# Nanobody mutations against a SnoaL-like protein from Lasiodiplodia theobromae

A lone phenylalanine is the only aromatic residue at the site studied here, on a SnoaL-like domain-containing protein from *Lasiodiplodia theobromae*. It sits in a loop, near a helix that presents small hydrophobic side chains and aspartates. All structures and outcomes below come from computational prediction, and real binding may differ.

Target sequence: MLILSSTILYALTSFLPLTAGIATPELAETPTSKYNLNSHCPPRTATIEEQRAAFANFTNLIYTPGGNVTEAYLTYVAEDYIQHNPNTLSGRQNSIDAVQAVIDAGATFEVINTAFEDDWGYAFLRVNFAGAAQPTAVVDILRMNGSCIVEHWDVMQERPANATNPIAM

Starting nanobody sequence: QVQLQESGGGLVQSGGSLRLSCAASRNLPVFYEMGWYRQAPGNQRELVASINILGSINYVDSVKGRFTISRDIAENTVYLQMNSLNPEDTAVYYCKGIIYKKGVRFDYWGKGTQVTVSS

Predicted structure:
Amino acid sequence: MLILSSTILYALTSFLPLTAGIATPELAETPTSKYNLNSHCPPRTATIEEQRAAFANFTNLIYTPGGNVTEAYLTYVAEDYIQHNPNTLSGRQNSIDAVQAVIDAGATFEVINTAFEDDWGYAFLRVNFAGAAQPTAVVDILRMNGSCIVEHWDVMQERPANATNPIAM
Amino acid sequence: QVQLQESGGGLVQSGGSLRLSCAASRNLPVFYEMGWYRQAPGNQRELVASINILGSINYVDSVKGRFTISRDIAENTVYLQMNSLNPEDTAVYYCKGIIYKKGVRFDYWGKGTQVTVSS
């Protein structure tokens, strides 16, 4: 196993103890889920400072070696995540799978700059993809709805081997 | 079990076209790269075309402008459109998939499909 997220509200086969049914009607806990109690999704009201913190935490987990990609997505990203990268389908799990495959191949990420304004986060990166002789400039663009990351674009430019500019990418 | 299945090979006259398909069987892992290789009798297996998870494409020089690799992500299928075929394109064509786990590379091969180009 396995990737889990958010809310753990997927496969509920629990039979609550009688006393729990009498005293605690507010939640049906799944016995198998210990993740996503702190999920930021579905969207809830958030201040810009809370959004900036969530964006920073999410990106740090993805771009730092040894980060837990699955947990990052399960904590911060909507299950029906809207994806605009031409090579990845929408849906949080599809993004988890693609990002994990890139990291497993040995890609490294250098964060050049980040910015966050008006529900939109931008991470400008230099990425060394497996098998590429040259780095790639990447901007990851994330839209938040309140507390929750809900949509992604990226743009990429690979450094040409014969670049005239010695500080290209 | 990971299984790649090629289809679309056959006999075609010089100047003709064929389209190869490679379908990954159910429950396949996510491939970092998929591609086509070919082997003519007496020769080593050679790369023809590849496409990776980022959409980056490579071709061997002898097929540039004639062959086009593409991918249907939803169907987990890779295609090779082969146009302007000549007898030197005659070979068994193999689908290949590459997966990485913790930096270790794993290669997966299909069984191959024969392409024969007559003059």
């Amino acid at each position: 196993m396995l990737i889990l997220s958010s809310t753990i509200l997927y496969a509920l086969t629990s039979f609550l103890p009688l006393t729990a049914g009498i005293a605690t009607p507010e939640l049906a806990e799944t016995p198998t889920s210990k993740y996503n109690l702190n999920s930021h999704c579905p969207p809830r009201t958030a201040t810009i400072e809370e959004q900036r913190a969530a964006f920073a935490n999410f990106t740090n987990l993805i771009y730092t070696p040894g980060g837990n990609v699955t947990e990052a997505y399960l904590t911060y990203v909507a299950e029906d995540y809207i994806q605009h990268n031409p090579n990845t389908l929408s849906g949080r799990q599809n993004s988890i799978d693609a990002v994990q495959a890139v990291i497993d191949a040995g890609a490294t990420f250098e964060v050049i700059n980040t910015a966050f304004e008006d529900d939109w986060g931008y991470a400008f990166l230099r990425v060394n993809f497996a098998g590429a002789a040259q780095p790639t400039a990447v901007v990851d663009i994330l839209r938040m709805n309140g507390s929750c990351i809900v949509e992604h674009w990226d743009v990429m430019q690979e450094r040409p081997a014969n670049a005239t500019n010695p500080i290209a990418m | 079990q990971v299984q790649l299945q090629e289809s679309g090979g056959g006999l075609v006259q010089s100047g003709g076209s064929l389209r190869l398909s490679c379908a990954a069987s159910r429950n396949l892992p996510v491939f970092y790269e998929m591609g086509w290789y070919r082997q003519a009798p007496g020769n080593q297996r050679e790369l023809v075309a590849s496409i990776n998870i980022l959409g980056s494409i490579n071709y061997v020089d002898s097929v540039k402008g004639r062959f086009t690799i593409s991918r249907d992500i939803a169907e987990n299928t890779v295609y090779l459109q082969m146009n302007s075929l000549n007898p030197e394109d005659t070979a068994v064509y193999y689908c290949k998939g590459i997966i990485y786990k913790k930096g270790v590379r794993f290669d997966y091969w299909g069984k191959g499909t024969q392409v024969t180009v007559s003059s």

Residues are numbered sequentially along each chain, not by an antibody scheme. Initially, the nanobody meets the target helix through V30 and Y32 in CDR1, I53 in CDR2, and Y100 and G103 in CDR3. Its Y32, L54 and framework I73 contact target loops. All mutations are in the nanobody, and each variant is compared with the template, the best design so far.

## Y32G, L54R and Y100D

Together, these mutations are predicted to be very harmful. In the template, Y32 rests against target V102 and A105 and hydrogen-bonds to the A130 backbone, L54 lies against target F129, and Y100 covers target D104 and A105. The variant has no reliable binding pose. It removes two aromatic rings and introduces charges at largely nonpolar contacts, but these effects cannot be separated.

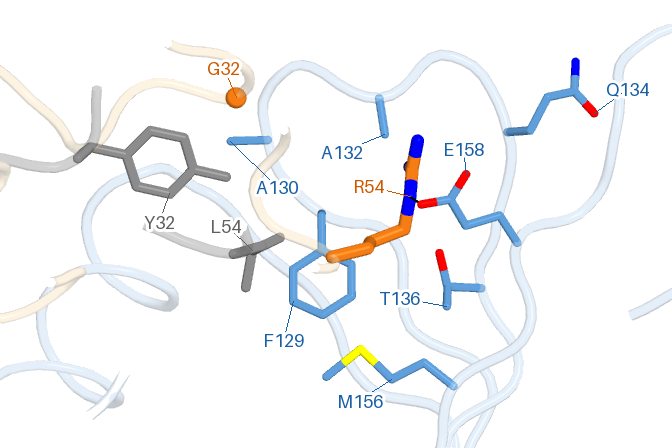
L54R and Y32G near target F129, A130 and E158, with old side chains in gray, new ones in orange and target residues in blue. Each close-up shows one of several predicted models, with close polar atoms joined by dashes; the text counts only contacts that most of the models share.

## V30A, G55R and Y100E

This combination is also predicted to do severe harm, and the complex cannot be modelled with confidence. Alanine shortens V30, which meets target D97 and A101, while arginine adds bulk where G55 only grazes target N87. Glutamate replaces the ring beside target D104, so charge repulsion is one possible contributor.

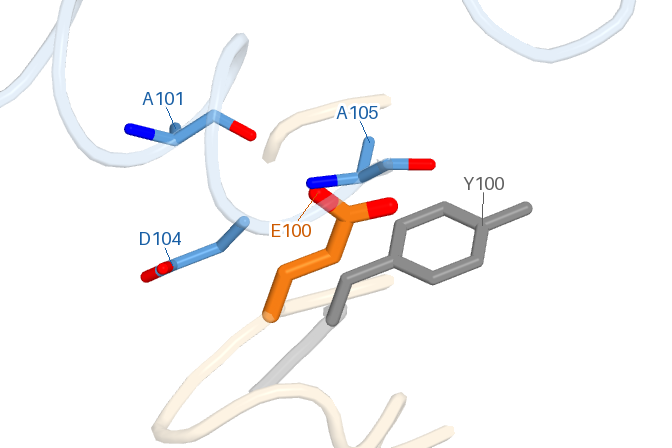
Y100E near target A101, D104 and A105, with the variant overlaid on the template's pose.

## Y32V

On its own, Y32V is predicted to be very harmful. The tyrosine links the target helix, at V102 and A105, to the loop backbone at A130. Valine is hydrophobic but much shorter and has no hydroxyl. No dependable pose remains, which suggests that hydrophobicity alone is insufficient here.

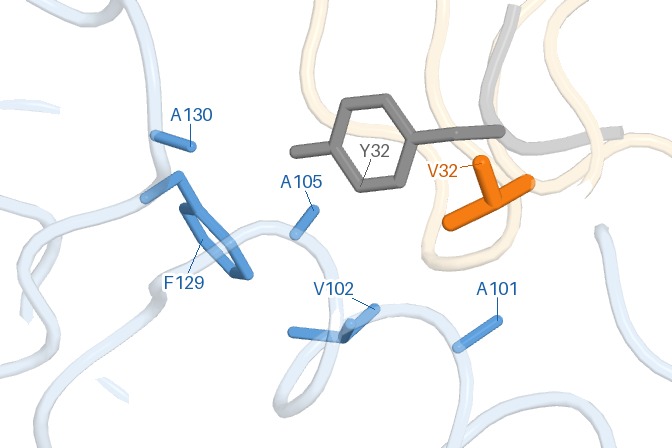
Y32V with target V102, A105, F129 and A130.

## Y32W, Y100L and G103A

The prediction for this trio is strongly harmful, with no settled pose. Tryptophan enlarges the ring beside target V102 and A105, and leucine removes the ring over target D104. Alanine adds a methyl group at G103, whose backbone hydrogen-bonds to the backbone of target D104. Any of these could be responsible, so tryptophan at position 32 is not judged individually.

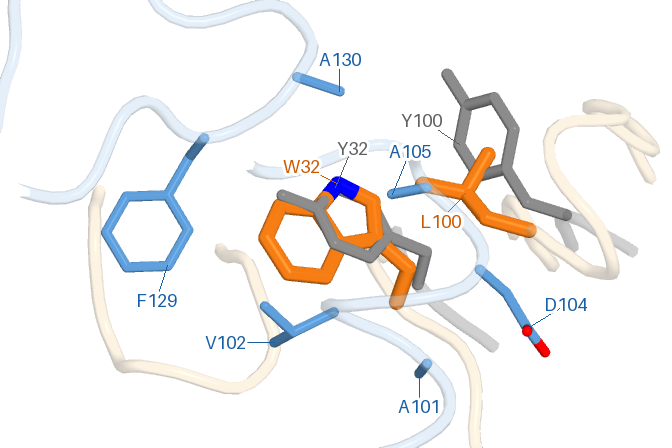
Y32W and Y100L near target V102, D104, A105 and A130.

## V30Y, I53A and L54Q

Substantial harm is predicted for this variant, whose placement on the target is uncertain. Tyrosine may crowd target D97 and A101, alanine shortens the side chain resting on target A98, and glutamine puts a polar amide beside target F129. Poorer hydrophobic packing by CDR2 is a plausible but unisolated cause.

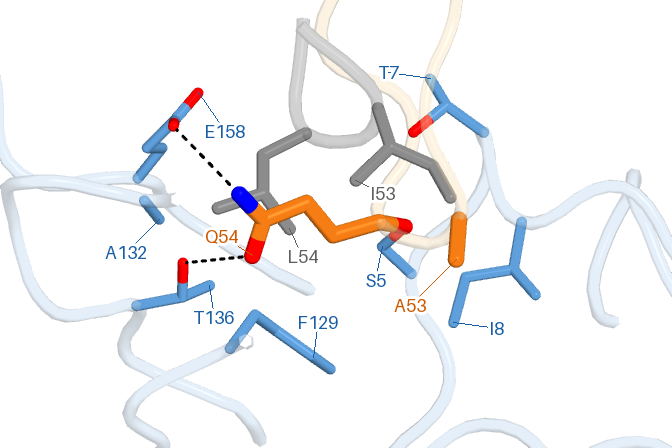
L54Q and I53A with target residues including F129, A132 and E158.

## L54W

This mutation is predicted to be harmless but no real improvement, so it is not kept. Tryptophan preserves the contact with target F129, reaches M156 and hydrogen-bonds to E158. Nanobody S56 also bonds to E158, and Y32 gains packing against target A130. However, the backbone hydrogen bond from position 54 to target N87 disappears, which may offset these gains.

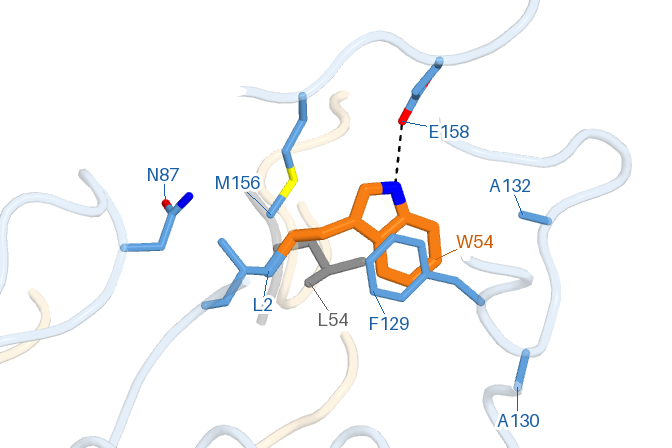
L54W among target N87, F129, M156 and E158.

## Y100K

Lysine at position 100 is predicted to be very harmful. It could in principle pair with target D104, yet the variant finds no convincing pose. The tyrosine's broad ring, lying across target D104 and A105, probably supplies packing that a flexible, charged chain cannot replace.

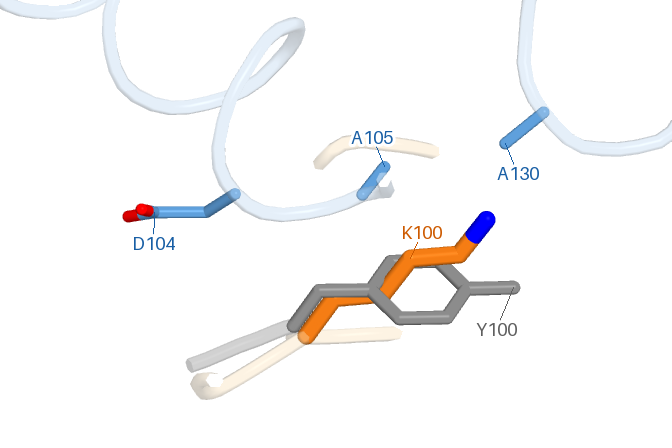
Y100K near target D104, A105 and A130, with the variant overlaid on the template's pose.

## L54F

L54F is predicted to be harmful. Phenylalanine retains the contact with target F129 and the backbone bond to N87, and adds contacts with I3 and V102. The nanobody shifts, however, and its Y32 loses target V102 while gaining packing on A130. The new ring may displace Y32 from part of its helix contact.

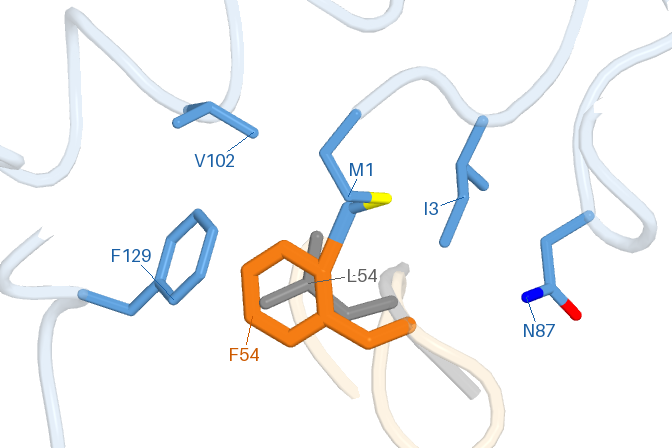
L54F with target I3, N87, V102 and F129.

## Y32G

Removing this side chain alone is predicted to be very harmful. Glycine offers nothing to fill the space between target V102, A105 and A130, and no trustworthy pose emerges. As with valine, the result suggests that the tyrosine anchors the interface.

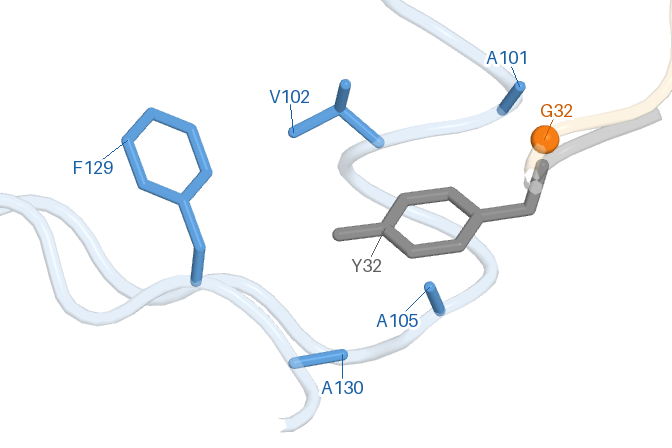
Y32G near target V102, A105 and A130, with the variant overlaid on the template's pose.

## V30G, L54W and I99T

These mutations are predicted to be harmful as a set. G30 gives up the valine's contacts with target D97 and A101, and nanobody Y32 loses target V102. W54 lies against target F129 and M156 and keeps the backbone bond to N87, but does not bond to E158. Position 99 makes no persistent contact before or after. Since L54W alone is neutral, reduced CDR1 packing is a reasonable suspect, although an indirect effect of I99T remains possible.

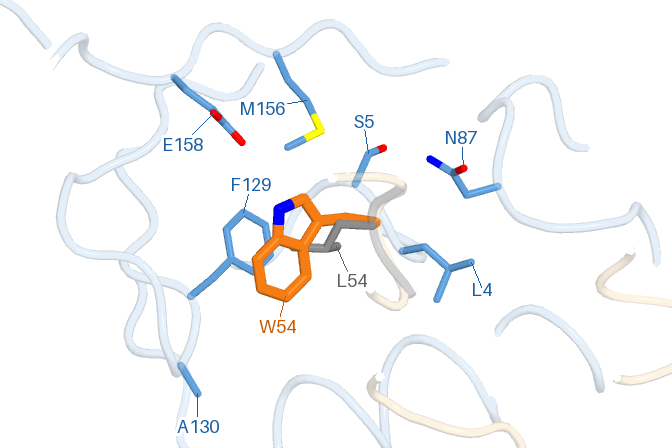
L54W near target N87, F129, M156 and E158.

## G103K

G103K is predicted to be helpful, and this variant becomes the template. Lysine keeps the backbone-to-backbone hydrogen bond with target D104 and adds packing against target G106. The extra contact probably explains the gain. A positive charge may also suit this acidic helix, although no salt bridge is modelled.

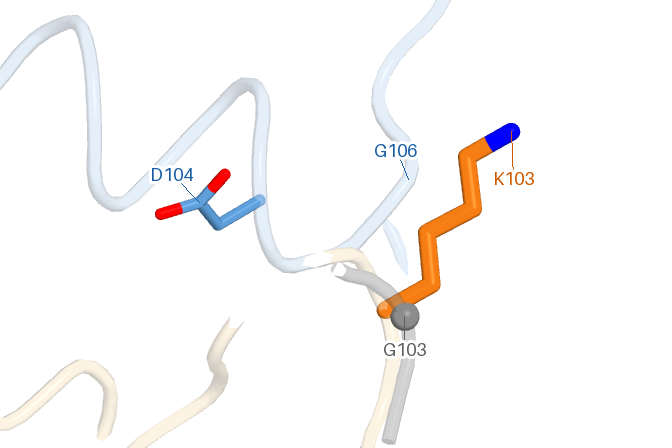
G103K beside target D104 and G106.

## I53N

In the template carrying K103, I53N is predicted to be very harmful. Isoleucine sits against target A98, whose methyl group offers no hydrogen-bonding partner to an asparagine amide. The pose becomes unreliable, consistent with a need for a nonpolar side chain here.

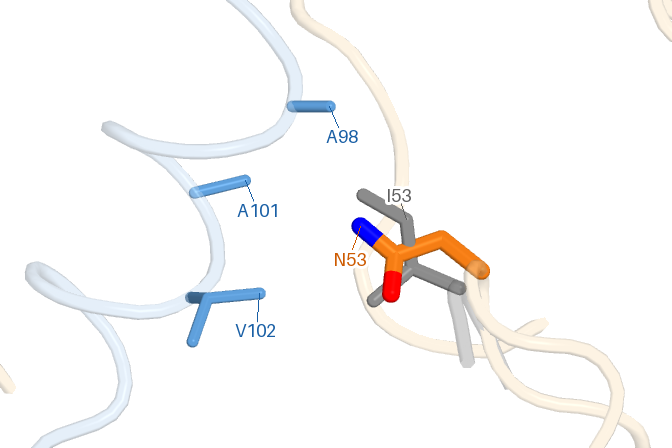
I53N near target A98, A101 and V102, with the variant overlaid on the template's pose.

## P29D

This CDR1 mutation is predicted to be harmless, without benefit, and the template keeps P29. Proline makes no lasting target contact, whereas aspartate touches target D97 and A98, and nanobody N27 gains a hydrogen bond to D97. Bringing two carboxylates together may cancel the value of the added contacts.

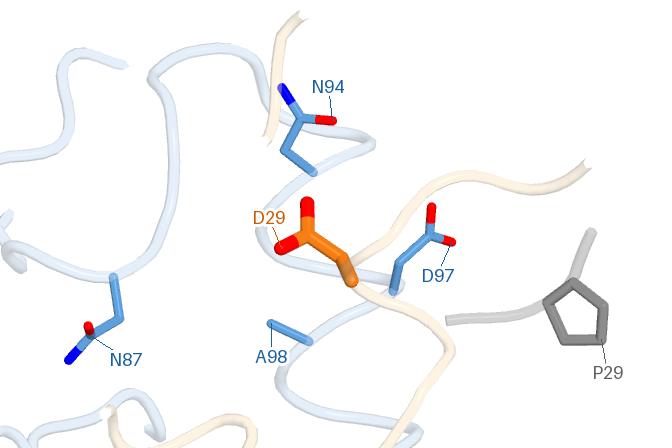
P29D near target N94, D97 and A98, with the earlier nanobody overlaid on the new pose.

## V30P

Proline at position 30 is likewise predicted to be harmless, and is not adopted. In the current template, valine contacts target D97, and proline does the same. Both are compact and nonpolar, which may be all that this position requires.

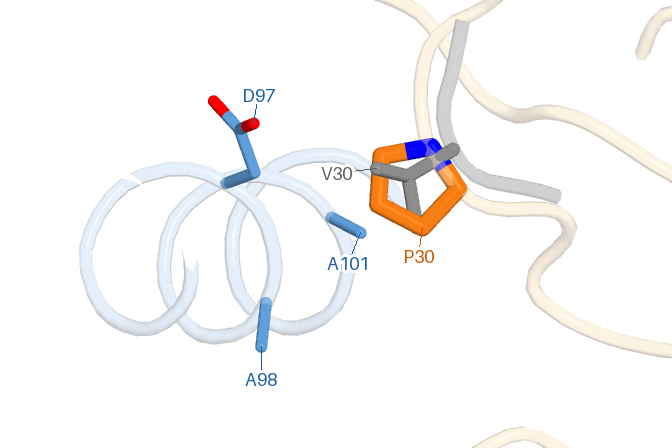
V30P with target D97, A98 and A101.

## V30K, Y32A and I53L

For this combination the predicted effect is very harmful. The nanobody moves: K30 leaves target D97 to hydrogen-bond with N94, and A32 only brushes target A101. L53 stays on target A98 and gains a backbone bond to T88. Nanobody L54 trades its backbone bond with target N87 for one with N85 and picks up A98 and V102, while K103 loses both target D104 and G106. The new contacts apparently do not compensate. Loss of the tyrosine is a likely contributor, given the single mutations at position 32.

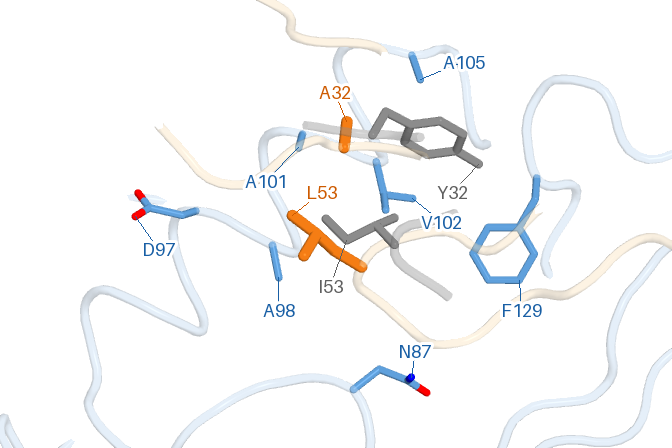
I53L and Y32A near target N87, A98, A101 and V102.

## N52F, L54W and I98T

Together, these mutations are predicted to be helpful, and all three enter the template. N52 has no stable target contact, whereas F52 rests on target G131, where the absence of a side chain can let a ring approach the backbone. W54 lies against target F129 and A132 and hydrogen-bonds to E158 while keeping its backbone bond to N87. Nanobody position 98 makes no steady contact with either side chain.

The pose shifts, adding packing between nanobody Y32 and target A130, and hydrogen bonds from nanobody S56 to target E158 and from framework R71 to target N87. Broader coverage of the target loops may explain the improvement. L54W alone is neutral in the earlier template and the other two mutations are not tested singly, so credit belongs to the combination.

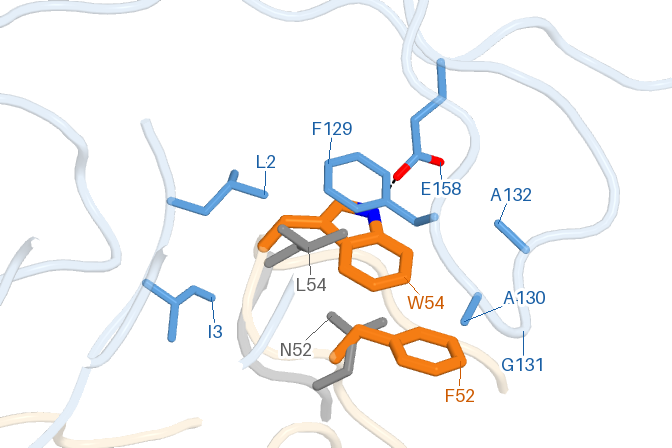
L54W and N52F near target F129, G131, A132 and E158.

## Y32V, W54K and K103V

This variant is predicted to be very harmful and yields no credible pose. It removes the tyrosine spanning target V102 to A130, the tryptophan against target F129 and A132, and the lysine against target G106. Y32V alone is severely harmful in the starting design and could suffice here, leaving the other effects unresolved.

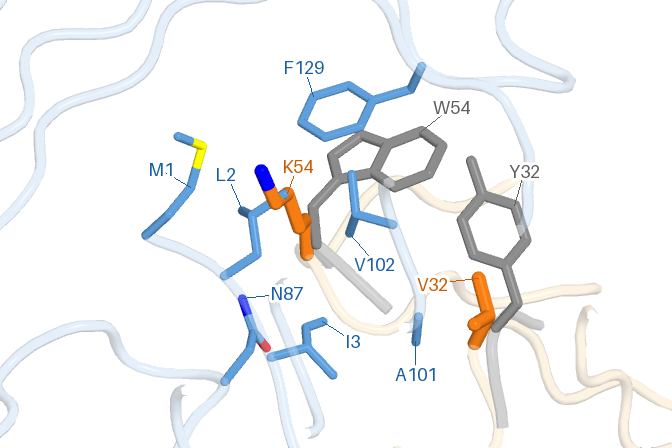
W54K and Y32V near target N87, V102 and F129, with the variant overlaid on the template's pose.

## The resulting design and what the target favors

The best design carries N52F, L54W, I98T and G103K. It is predicted to be far better than the starting nanobody, with a confidently modelled interface.

Final nanobody sequence: QVQLQESGGGLVQSGGSLRLSCAASRNLPVFYEMGWYRQAPGNQRELVASIFIWGSINYVDSVKGRFTISRDIAENTVYLQMNSLNPEDTAVYYCKGTIYKKKVRFDYWGKGTQVTVSS

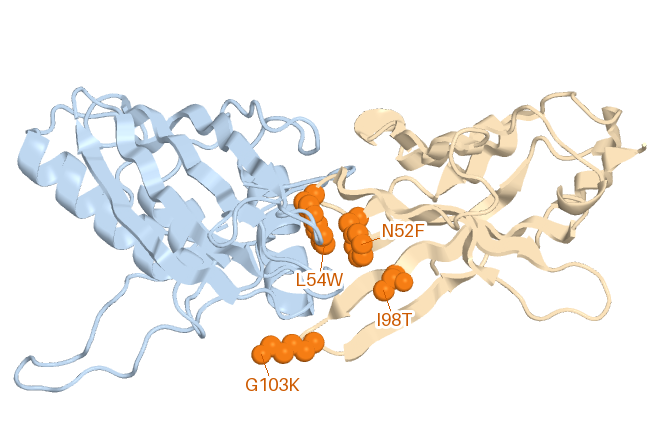
The whole final complex, with the target in pale blue, the nanobody in pale orange and side chains that differ from the start as orange spheres.

The predictions favor a hydrophobic and aromatic core. Nanobody Y32 bridges target V102, A105 and A130, Y100 covers target D104 and A105, and I53 gives target A98 a nonpolar partner. Around this core, lysine at position 103 adds contact with target G106 while preserving the backbone bond to D104, and a compact valine or proline at position 30 suits target D97.

On the loop side, the predictions favor F52 and W54, supported only as a set with T98, against target F129, G131 and A132. Hydrogen bonds from nanobody W54 and S56 to target E158, and from R71 and the W54 backbone to target N87, accompany this packing, while framework I73 rests on target N87 and L89.

The predictions argue against small side chains at position 32, lysine in place of Y100, a polar asparagine at 53 and phenylalanine at 54. Added contacts are not sufficient in themselves, particularly when they come at the expense of the packing of Y32 against the target helix.